Our target is the heterocyst frequency control protein PatD, from Cyanophyceae.

Target sequence: MASAFDSSYRQFQQRLQQLQIQVVDASPHELRVAIAEIQQMFQLQIVPLAETIEASLSTQLQSIHTEINKQLRLLETDGVFLQAARQPTTAQQRKQQINHRLDLLLQYCAASLALQPQPDVFSDASASTPESSTKAPPTESN

Starting nanobody, numbered sequentially along the chain: QVQLQESGGGLVQAGGSLRLSCAASGSIGRIDVMGWYRQAPGKQREFVAISAAGLDIYAGSVKGRFTISRDNAKNTVYLQMNSLEPEDTAVYYCNVYTINGNYWGQGTQVTVSA

Predicted starting complex, target first:
């Protein structure tokens, strides 16, 4: 549950980051396809995660999901405007808008992951030498 | 290489107020999330408030009483804690999530006496 939440959100995060790279050189058509894929991923893999977490956090997660959905719809519109752009300066402005919106989406992903700080040090070796990676100060000094 | 400096904790009577500060310094990069967590004796660390992209999110137990704010020019996050209750007693940790990593403060004690 907690690891499935983290895994799904990190995949979504990674896909958004890949789109940021694609913005540089991909055609408007390729970008619109990628945006649609990301919207599908959000609806099928991310939205259902609100049902898998503690009820006390579900309201906060749903609030973040509302903002993500809003930004994804605006991102789709950005893609339409980019594809319709006839001048290089307009196209560049639309790409800059897309990048800024992707940064915002990435911040919302980080906020979602932050709702459950280190939920499972017990589950894995990402803090494998258990005291160092994401914990309060290391125990070696005292 | 990010250092976090927390301040503002202490002892306060129930109904009182405290303001916590946390300044990030060093090789910070882009800051995605700044926030506050707390850990009471014998309990797990829990989320208190986070600020990301202009969205402020609160745990239900503190909503309406606590206010998070950021000064992005100083890379500093604040937690204004009003109407404090004994159950707010905990070590409060600053957290900064950046593009390069996730960083925690050393914690500051807040003690609310009845």
């Amino acid at each position: 549950m907690a690891s499935a939440f983290d895994s799904s959100y990190r995949q979504f995060q990674q896909r958004l980051q890949q789109l940021q790279i694609q913005v540089v050189d991909a055609s408007p058509h390729e970008l619109r396809v990628a945006i649609a894929e990301i919207q599908q991923m959000f609806q099928l893999q991310i939205v259902p995660l609100a049902e898998t977490i503690e009820a006390s956090l579900s309201t906060q997660l749903q609030s973040i999901h509302t903002e993500i959905n809003k930004q994804l719809r605006l991102l789709e519109t950005d893609g339409v405007f980019l594809q319709a752009a006839r001048q290089p300066t307009t196209a560049q402005q639309r790409k800059q808008q897309i990048n800024h919106r992707l940064d915002l989406l990435l911040q919302y992903c980080a906020a979602s992951l932050a709702l459950q700080p280190q939920p499972d040090v017990f589950s894995d070796a990402s803090a494998s030498t258990p005291e160092s990676s994401t914990k309060a100060p290391p125990t070696e000094s005292n | 290489q990010v250092q976090l400096q927390e301040s503002g904790g202490g002892l306060v009577q129930a109904g009182g107020s405290l303001r916590l500060s946390c300044a990030a310094s060093g090789s910070i990069g882009r800051i995605d999330v700044m926030g506050w967590y707390r850990q009471a004796p014998g309990k797990q660390r829990e989320f208190v408030a986070i600020s990301a992209a202009g969205l402020d999110i609160y745990a239900g137990s503190v909503k309406g009483r606590f206010t998070i704010s950021r000064d992005n020019a100083k890379n500093t996050v604040y937690l204004q804690m009003n109407s404090l209750e004994p159950e707010d007693t905990a070590v409060y940790y600053c957290n900064v999530y950046t593009i390069n990593g996730n960083y925690w403060g050393q914690g500051t004690q807040v003690t609310v006496s009845a």

Every structure and outcome you meet here is computed, and none is measured.

## Mutant 1: position 33

We begin in the nanobody's CDR1 with p.Val33Tyr, and computed binding goes down sharply. Valine rests against the target's Ala110, whereas tyrosine leaves us without a reliable model of the complex. Plausibly, an aromatic ring needs more room than this helix allows. The starting design stays as our incumbent, the best so far.

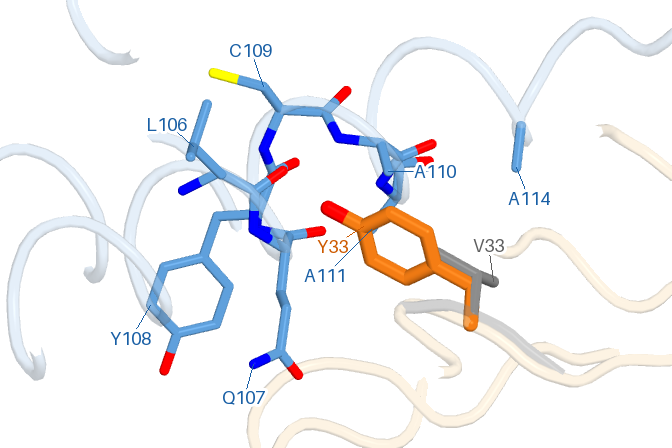
Here p.Val33Tyr is laid onto the incumbent's pose, with the old side chain gray, the new one orange and target residues, including Ala110, blue. In every panel, a dashed line is a polar contact in that particular model; only those that persist from model to model count as bonds in the text.

## Mutant 2: position 52

Next comes p.Ala52Ile in CDR2, and the predicted effect is strongly negative. Alanine only grazes the target's Gln107, Tyr108 and Ala111, so you might imagine a gap to fill. Yet isoleucine yields no convincing placement, suggesting that any gap is too small for it.

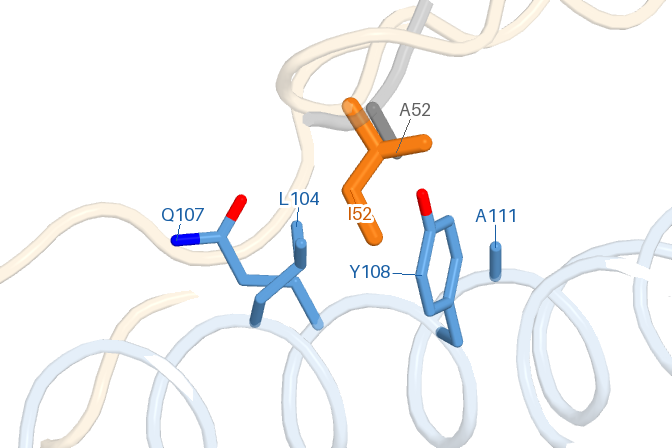
We see p.Ala52Ile beside target Gln107, Tyr108 and Ala111.

## Mutant 3: position 33

With p.Val33Arg, computed binding goes far down. Valine's contact with target Ala110 gives way to an uncertain complex. Arginine and tyrosine differ chemically but are both much larger than valine, so size is the likely common problem.

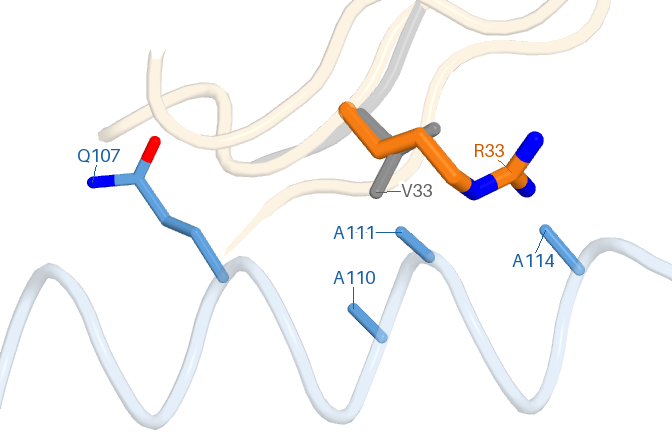
The incumbent's pose carries an overlay of p.Val33Arg near target Ala110 and Ala111.

## Mutant 4: position 30

Staying in CDR1, p.Arg30Val has a negative predicted effect. Arginine forms a salt bridge with the target's Asp103, and the valine mutant cannot be placed with confidence. A short, uncharged side chain cannot make that bridge, which probably explains the loss.

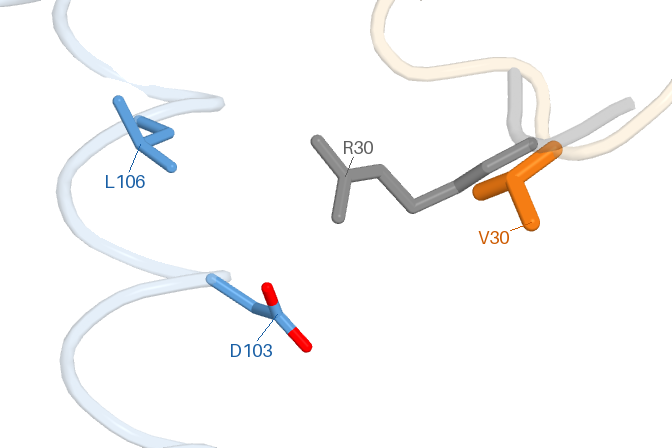
This overlay puts p.Arg30Val on the incumbent's pose, by target Asp103 and Leu106.

## Mutant 5: position 55

In CDR2, p.Leu55Val sends computed binding steeply down. Leucine lies against the target's Glu67 and Tyr108; with valine, no dependable arrangement emerges. Both are hydrophobic, but valine is shorter and branches nearer the backbone, so reach and shape seem to matter.

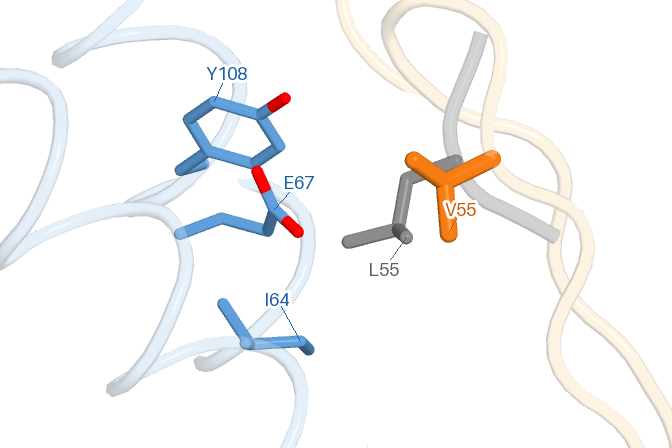
Target Ile64, Glu67 and Tyr108 appear around p.Leu55Val.

## Mutant 6: positions 50, 57 and 58

Now take p.Ile50Thr/p.Ile57Leu/p.Tyr58Glu, all in CDR2. The predicted effect is large and negative. In the incumbent, Ile50 covers target Ala111 and Ala114, Ile57 meets target Gln60 and Ile64, and the backbone of Tyr58 hydrogen-bonds to that same glutamine. The mutant's placement is unresolved. Polar threonine may suit the alanine patch poorly, but we cannot separate the three mutations.

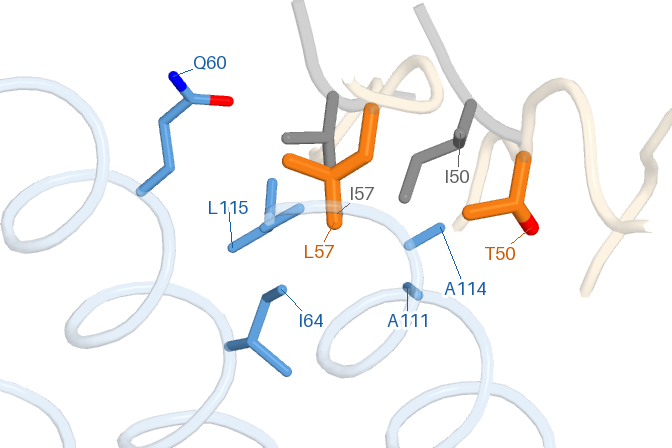
We see p.Ile50Thr/p.Ile57Leu with target Gln60, Ile64, Ala111 and Ala114.

## Mutant 7: positions 53, 101 and 102

Now take p.Ala53Leu/p.Gly101Arg/p.Asn102Gln, spanning CDR2 and CDR3. Computed binding goes up, and this becomes the incumbent. The binder's Ala53 touches target Gln107 and Tyr108, with a backbone hydrogen bond to the former; leucine instead leans on target Leu104 and Gln107, without that bond. The nanobody shifts, and its framework Tyr37 gains packing against target Ala114.

In CDR3, position 101 has no steady partner before or after, while position 102 trades a faint contact with target Thr134 for one with Pro117. This mutant alone cannot tell us which mutation helps.

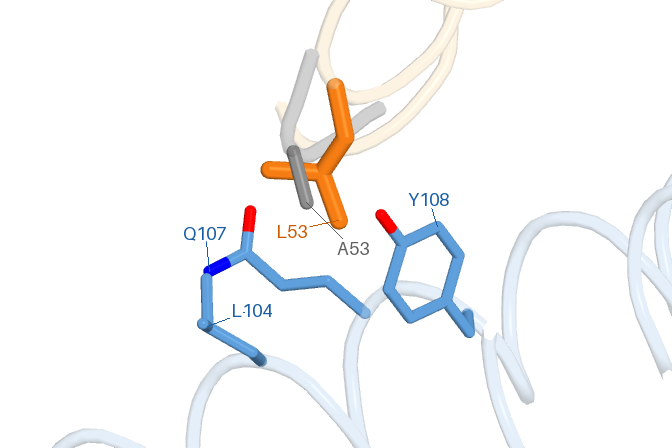
Here is p.Ala53Leu beside target Leu104, Gln107 and Tyr108.

## Mutant 8: positions 30, 58 and 97

On the new incumbent, the predicted effect of p.Arg30Ser/p.Tyr58Phe/p.Tyr97Val is negative. The binder moves, and serine gives up the salt bridge to target Asp103. In CDR3, Tyr97 spans target Ala110, Leu113 and Ala114, while valine merely brushes the two alanines. Phenylalanine keeps the backbone hydrogen bond to target Gln60, making the other two mutations the likelier causes.

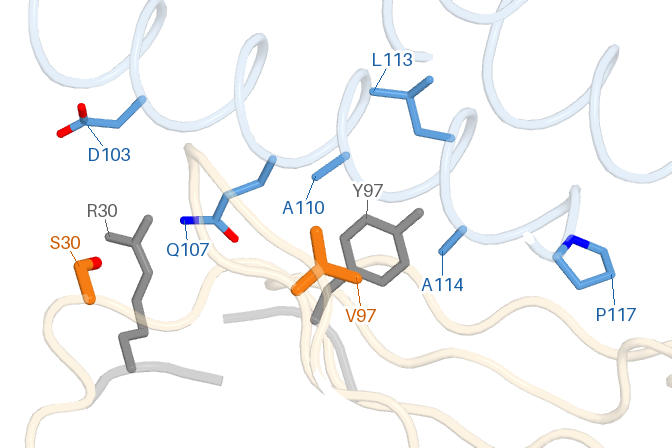
This view shows p.Arg30Ser/p.Tyr97Val with target Asp103, Ala110, Leu113 and Ala114.

## Mutant 9: positions 32, 52 and 53

Computed binding goes down heavily with p.Asp32Thr/p.Ala52Ile/p.Leu53Met. The incumbent's Asp32 and Leu53 both touch target Gln107, and its Ala52 skims target Ala111. The new contacts are too uncertain to read. Isoleucine at 52 is damaging alone in the starting design, so it may be enough to explain this.

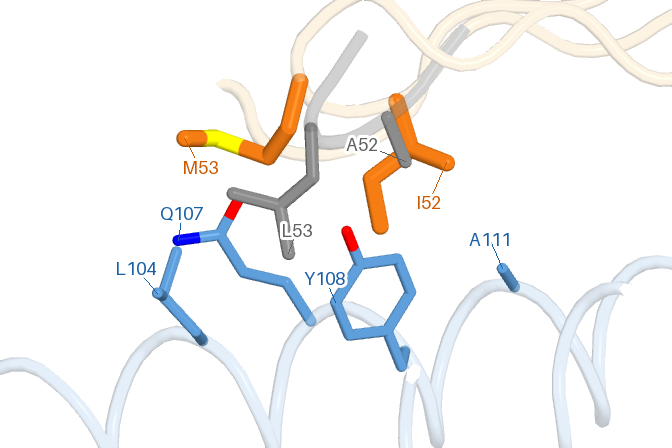
Target Leu104, Gln107, Tyr108 and Ala111 accompany p.Ala52Ile/p.Leu53Met.

## Mutant 10: position 52

What about p.Ala52Ser? Its predicted effect is strongly negative. Serine adds just a hydroxyl where alanine lightly touches target Ala111, yet no trustworthy complex results. Perhaps even that is too bulky, or the hydroxyl is buried without a hydrogen-bonding partner.

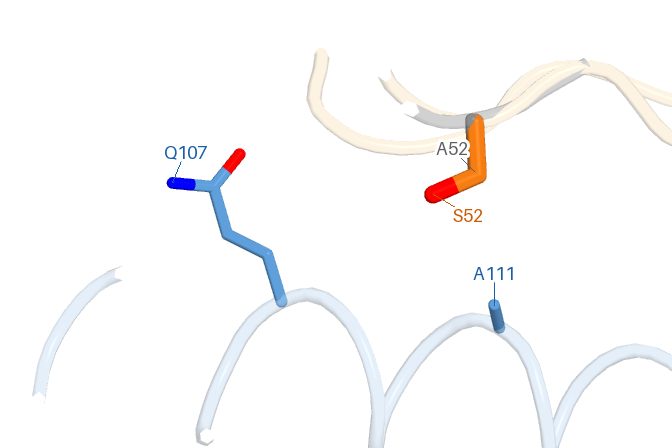
Laid onto the incumbent's pose, p.Ala52Ser appears near target Gln107 and Ala111.

## Mutant 11: position 57

With p.Ile57Pro, computed binding goes down. Isoleucine contacts target Gln60 and Ile64; in a shifted complex, proline keeps the glutamine but exchanges Ile64 for Leu115. The cost may come from that exchange, or from proline constraining the CDR2 backbone.

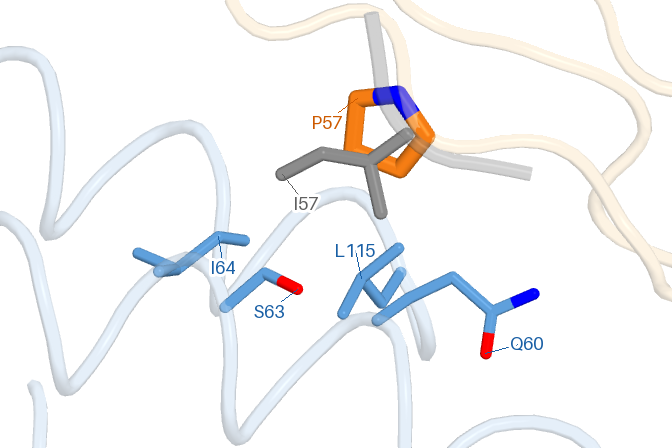
We see p.Ile57Pro among target Gln60, Ile64 and Leu115.

## Mutant 12: positions 30, 33 and 50

For p.Arg30His/p.Val33Leu/p.Ile50Leu, the predicted effect is severely negative. The incumbent's Arg30 pairs with target Asp103, while its Val33 and Ile50 together cover target Ala110, Ala111 and Ala114. The mutant finds no clear docking position. Histidine is shorter than arginine and mostly neutral, and the leucines may fit the alanines badly, but each one's share is unknown.

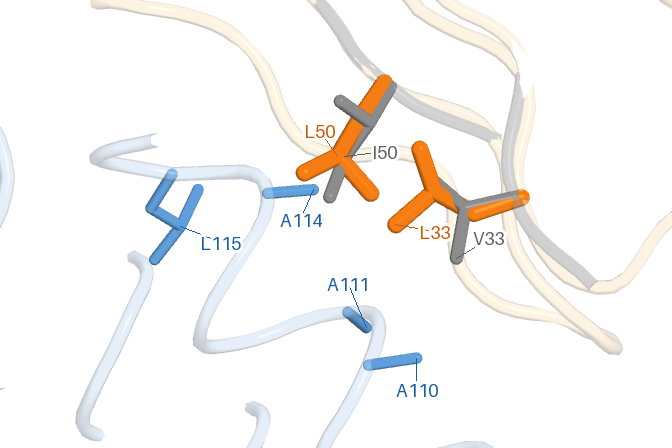
Here p.Val33Leu/p.Ile50Leu is superimposed on the incumbent's pose, by target Ala110, Ala111 and Ala114.

## Mutant 13: positions 53, 57 and 102

Next, p.Leu53Ala/p.Ile57Glu/p.Gln102Lys takes computed binding down. Alanine loses target Leu104 but regains the backbone hydrogen bond to Gln107. Glutamate retains target Gln60 and Ile64 and adds a hydrogen bond to Ser63. Lysine settles against target Asp120, where glutamine only grazes Pro117. However, the binder repositions and its Ile50 loses target Ala114. That loss, or a charge beside the target's hydrophobic Ile64, may outweigh the new bonds.

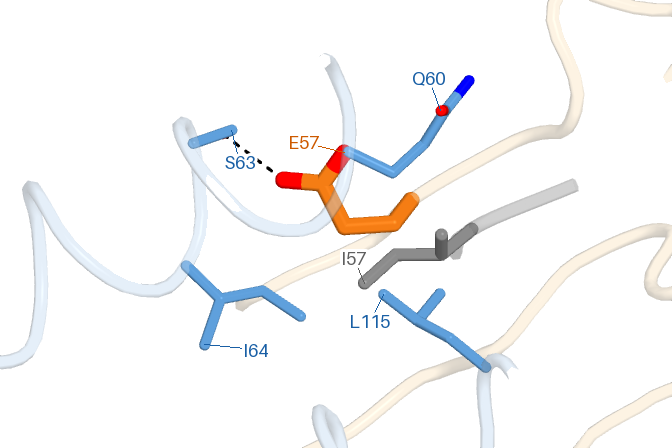
This close-up shows p.Ile57Glu with target Gln60, Ser63 and Ile64.

## Mutant 14: position 52

With p.Ala52Trp, we get a large negative predicted effect. Alanine sits just within reach of target Ala111, and tryptophan leaves the complex undetermined. Serine, isoleucine and tryptophan all fare badly here, which points to a site with room for little beyond a methyl group.

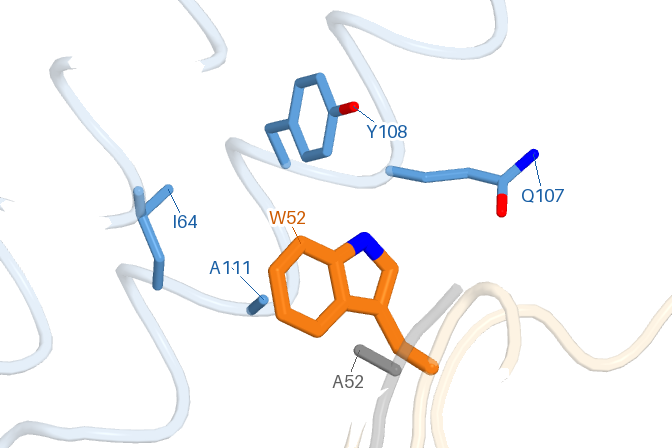
Target Ile64, Gln107, Tyr108 and Ala111 are drawn around p.Ala52Trp.

## Mutant 15: positions 53, 57 and 102

Computed binding goes far down with p.Leu53His/p.Ile57Val/p.Gln102Asp. The incumbent's Leu53 meets target Leu104 and Gln107, its Ile57 meets target Gln60 and Ile64, and its Gln102 skims target Pro117. We have no credible new contacts to compare. Reduced hydrophobic packing is one possibility, but no single mutation can take the blame.

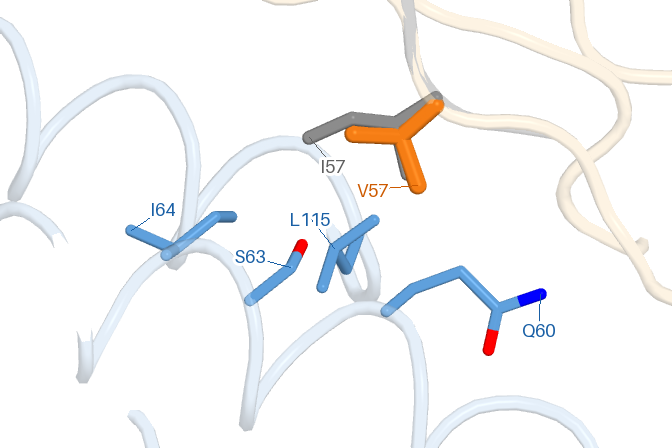
Overlaid on the incumbent's pose, p.Ile57Val appears with target Gln60 and Ile64.

## Mutant 16: position 53

Now consider p.Leu53Ala alone. The predicted effect is positive, and it becomes the incumbent. As the binder shifts, alanine keeps target Gln107 and exchanges Leu104 for Tyr108. The original backbone hydrogen bond does not return, so a better fit of the small side chain is the likelier explanation. It also follows that mutant 13 suffers from one or both of its other mutations.

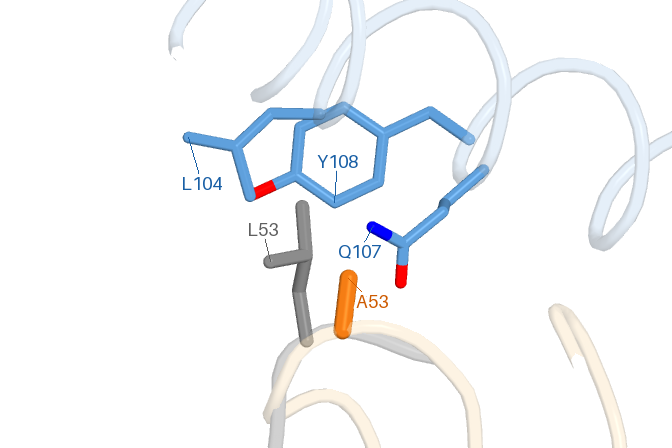
We see p.Leu53Ala beside target Leu104, Gln107 and Tyr108.

## The design we end with

Mutant 16 is our overall best: QVQLQESGGGLVQAGGSLRLSCAASGSIGRIDVMGWYRQAPGKQREFVAISAAGLDIYAGSVKGRFTISRDNAKNTVYLQMNSLEPEDTAVYYCNVYTINRQYWGQGTQVTVSA

With alanine restored at 53, it differs from the start only by p.Gly101Arg/p.Asn102Gln. Computed binding goes far up relative to the starting design, and the modelled interface is moderately confident. The gain belongs to that CDR3 pair, though we cannot divide it between them. Neither holds a steady target contact, so the contacts do not explain it.

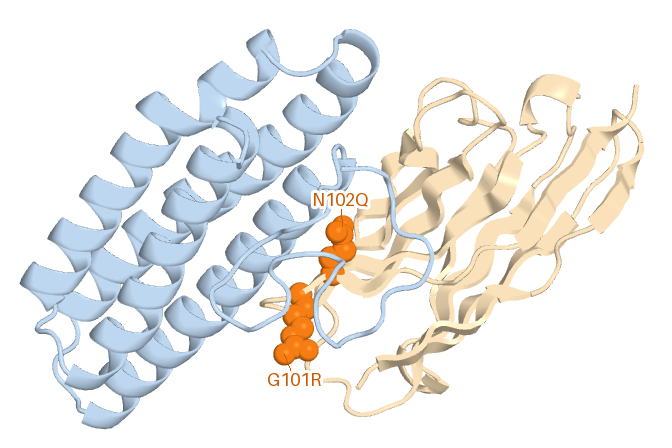
The whole final complex shows the target pale blue, the binder pale orange and the side chains of p.Gly101Arg/p.Asn102Gln as orange spheres.

So what does PatD want from a binder? The predictions favor closely fitted hydrophobic side chains against its helices. The binder's Val33 and Ile50 cover target Ala110, Ala111 and Ala114, its Leu55 reaches target Glu67 and Tyr108, and its Ile57 rests on target Gln60 and Ile64. They also favor small alanines at binder positions 52 and 53, arginine at 30 to pair with target Asp103, and the binder's Arg101 and Gln102 together.

Around that core, the favored design keeps its aromatic Tyr37, Phe47, Tyr97 and Trp104 against the target, its Asp32 on target Gln107, and the backbone of its Tyr58 bonded to target Gln60, although none of these is tested alone.

What the predictions advise against is enlarging the binder's Ala52, putting bulk at 33, shortening Leu55, placing proline at 57 or removing the positive charge at 30.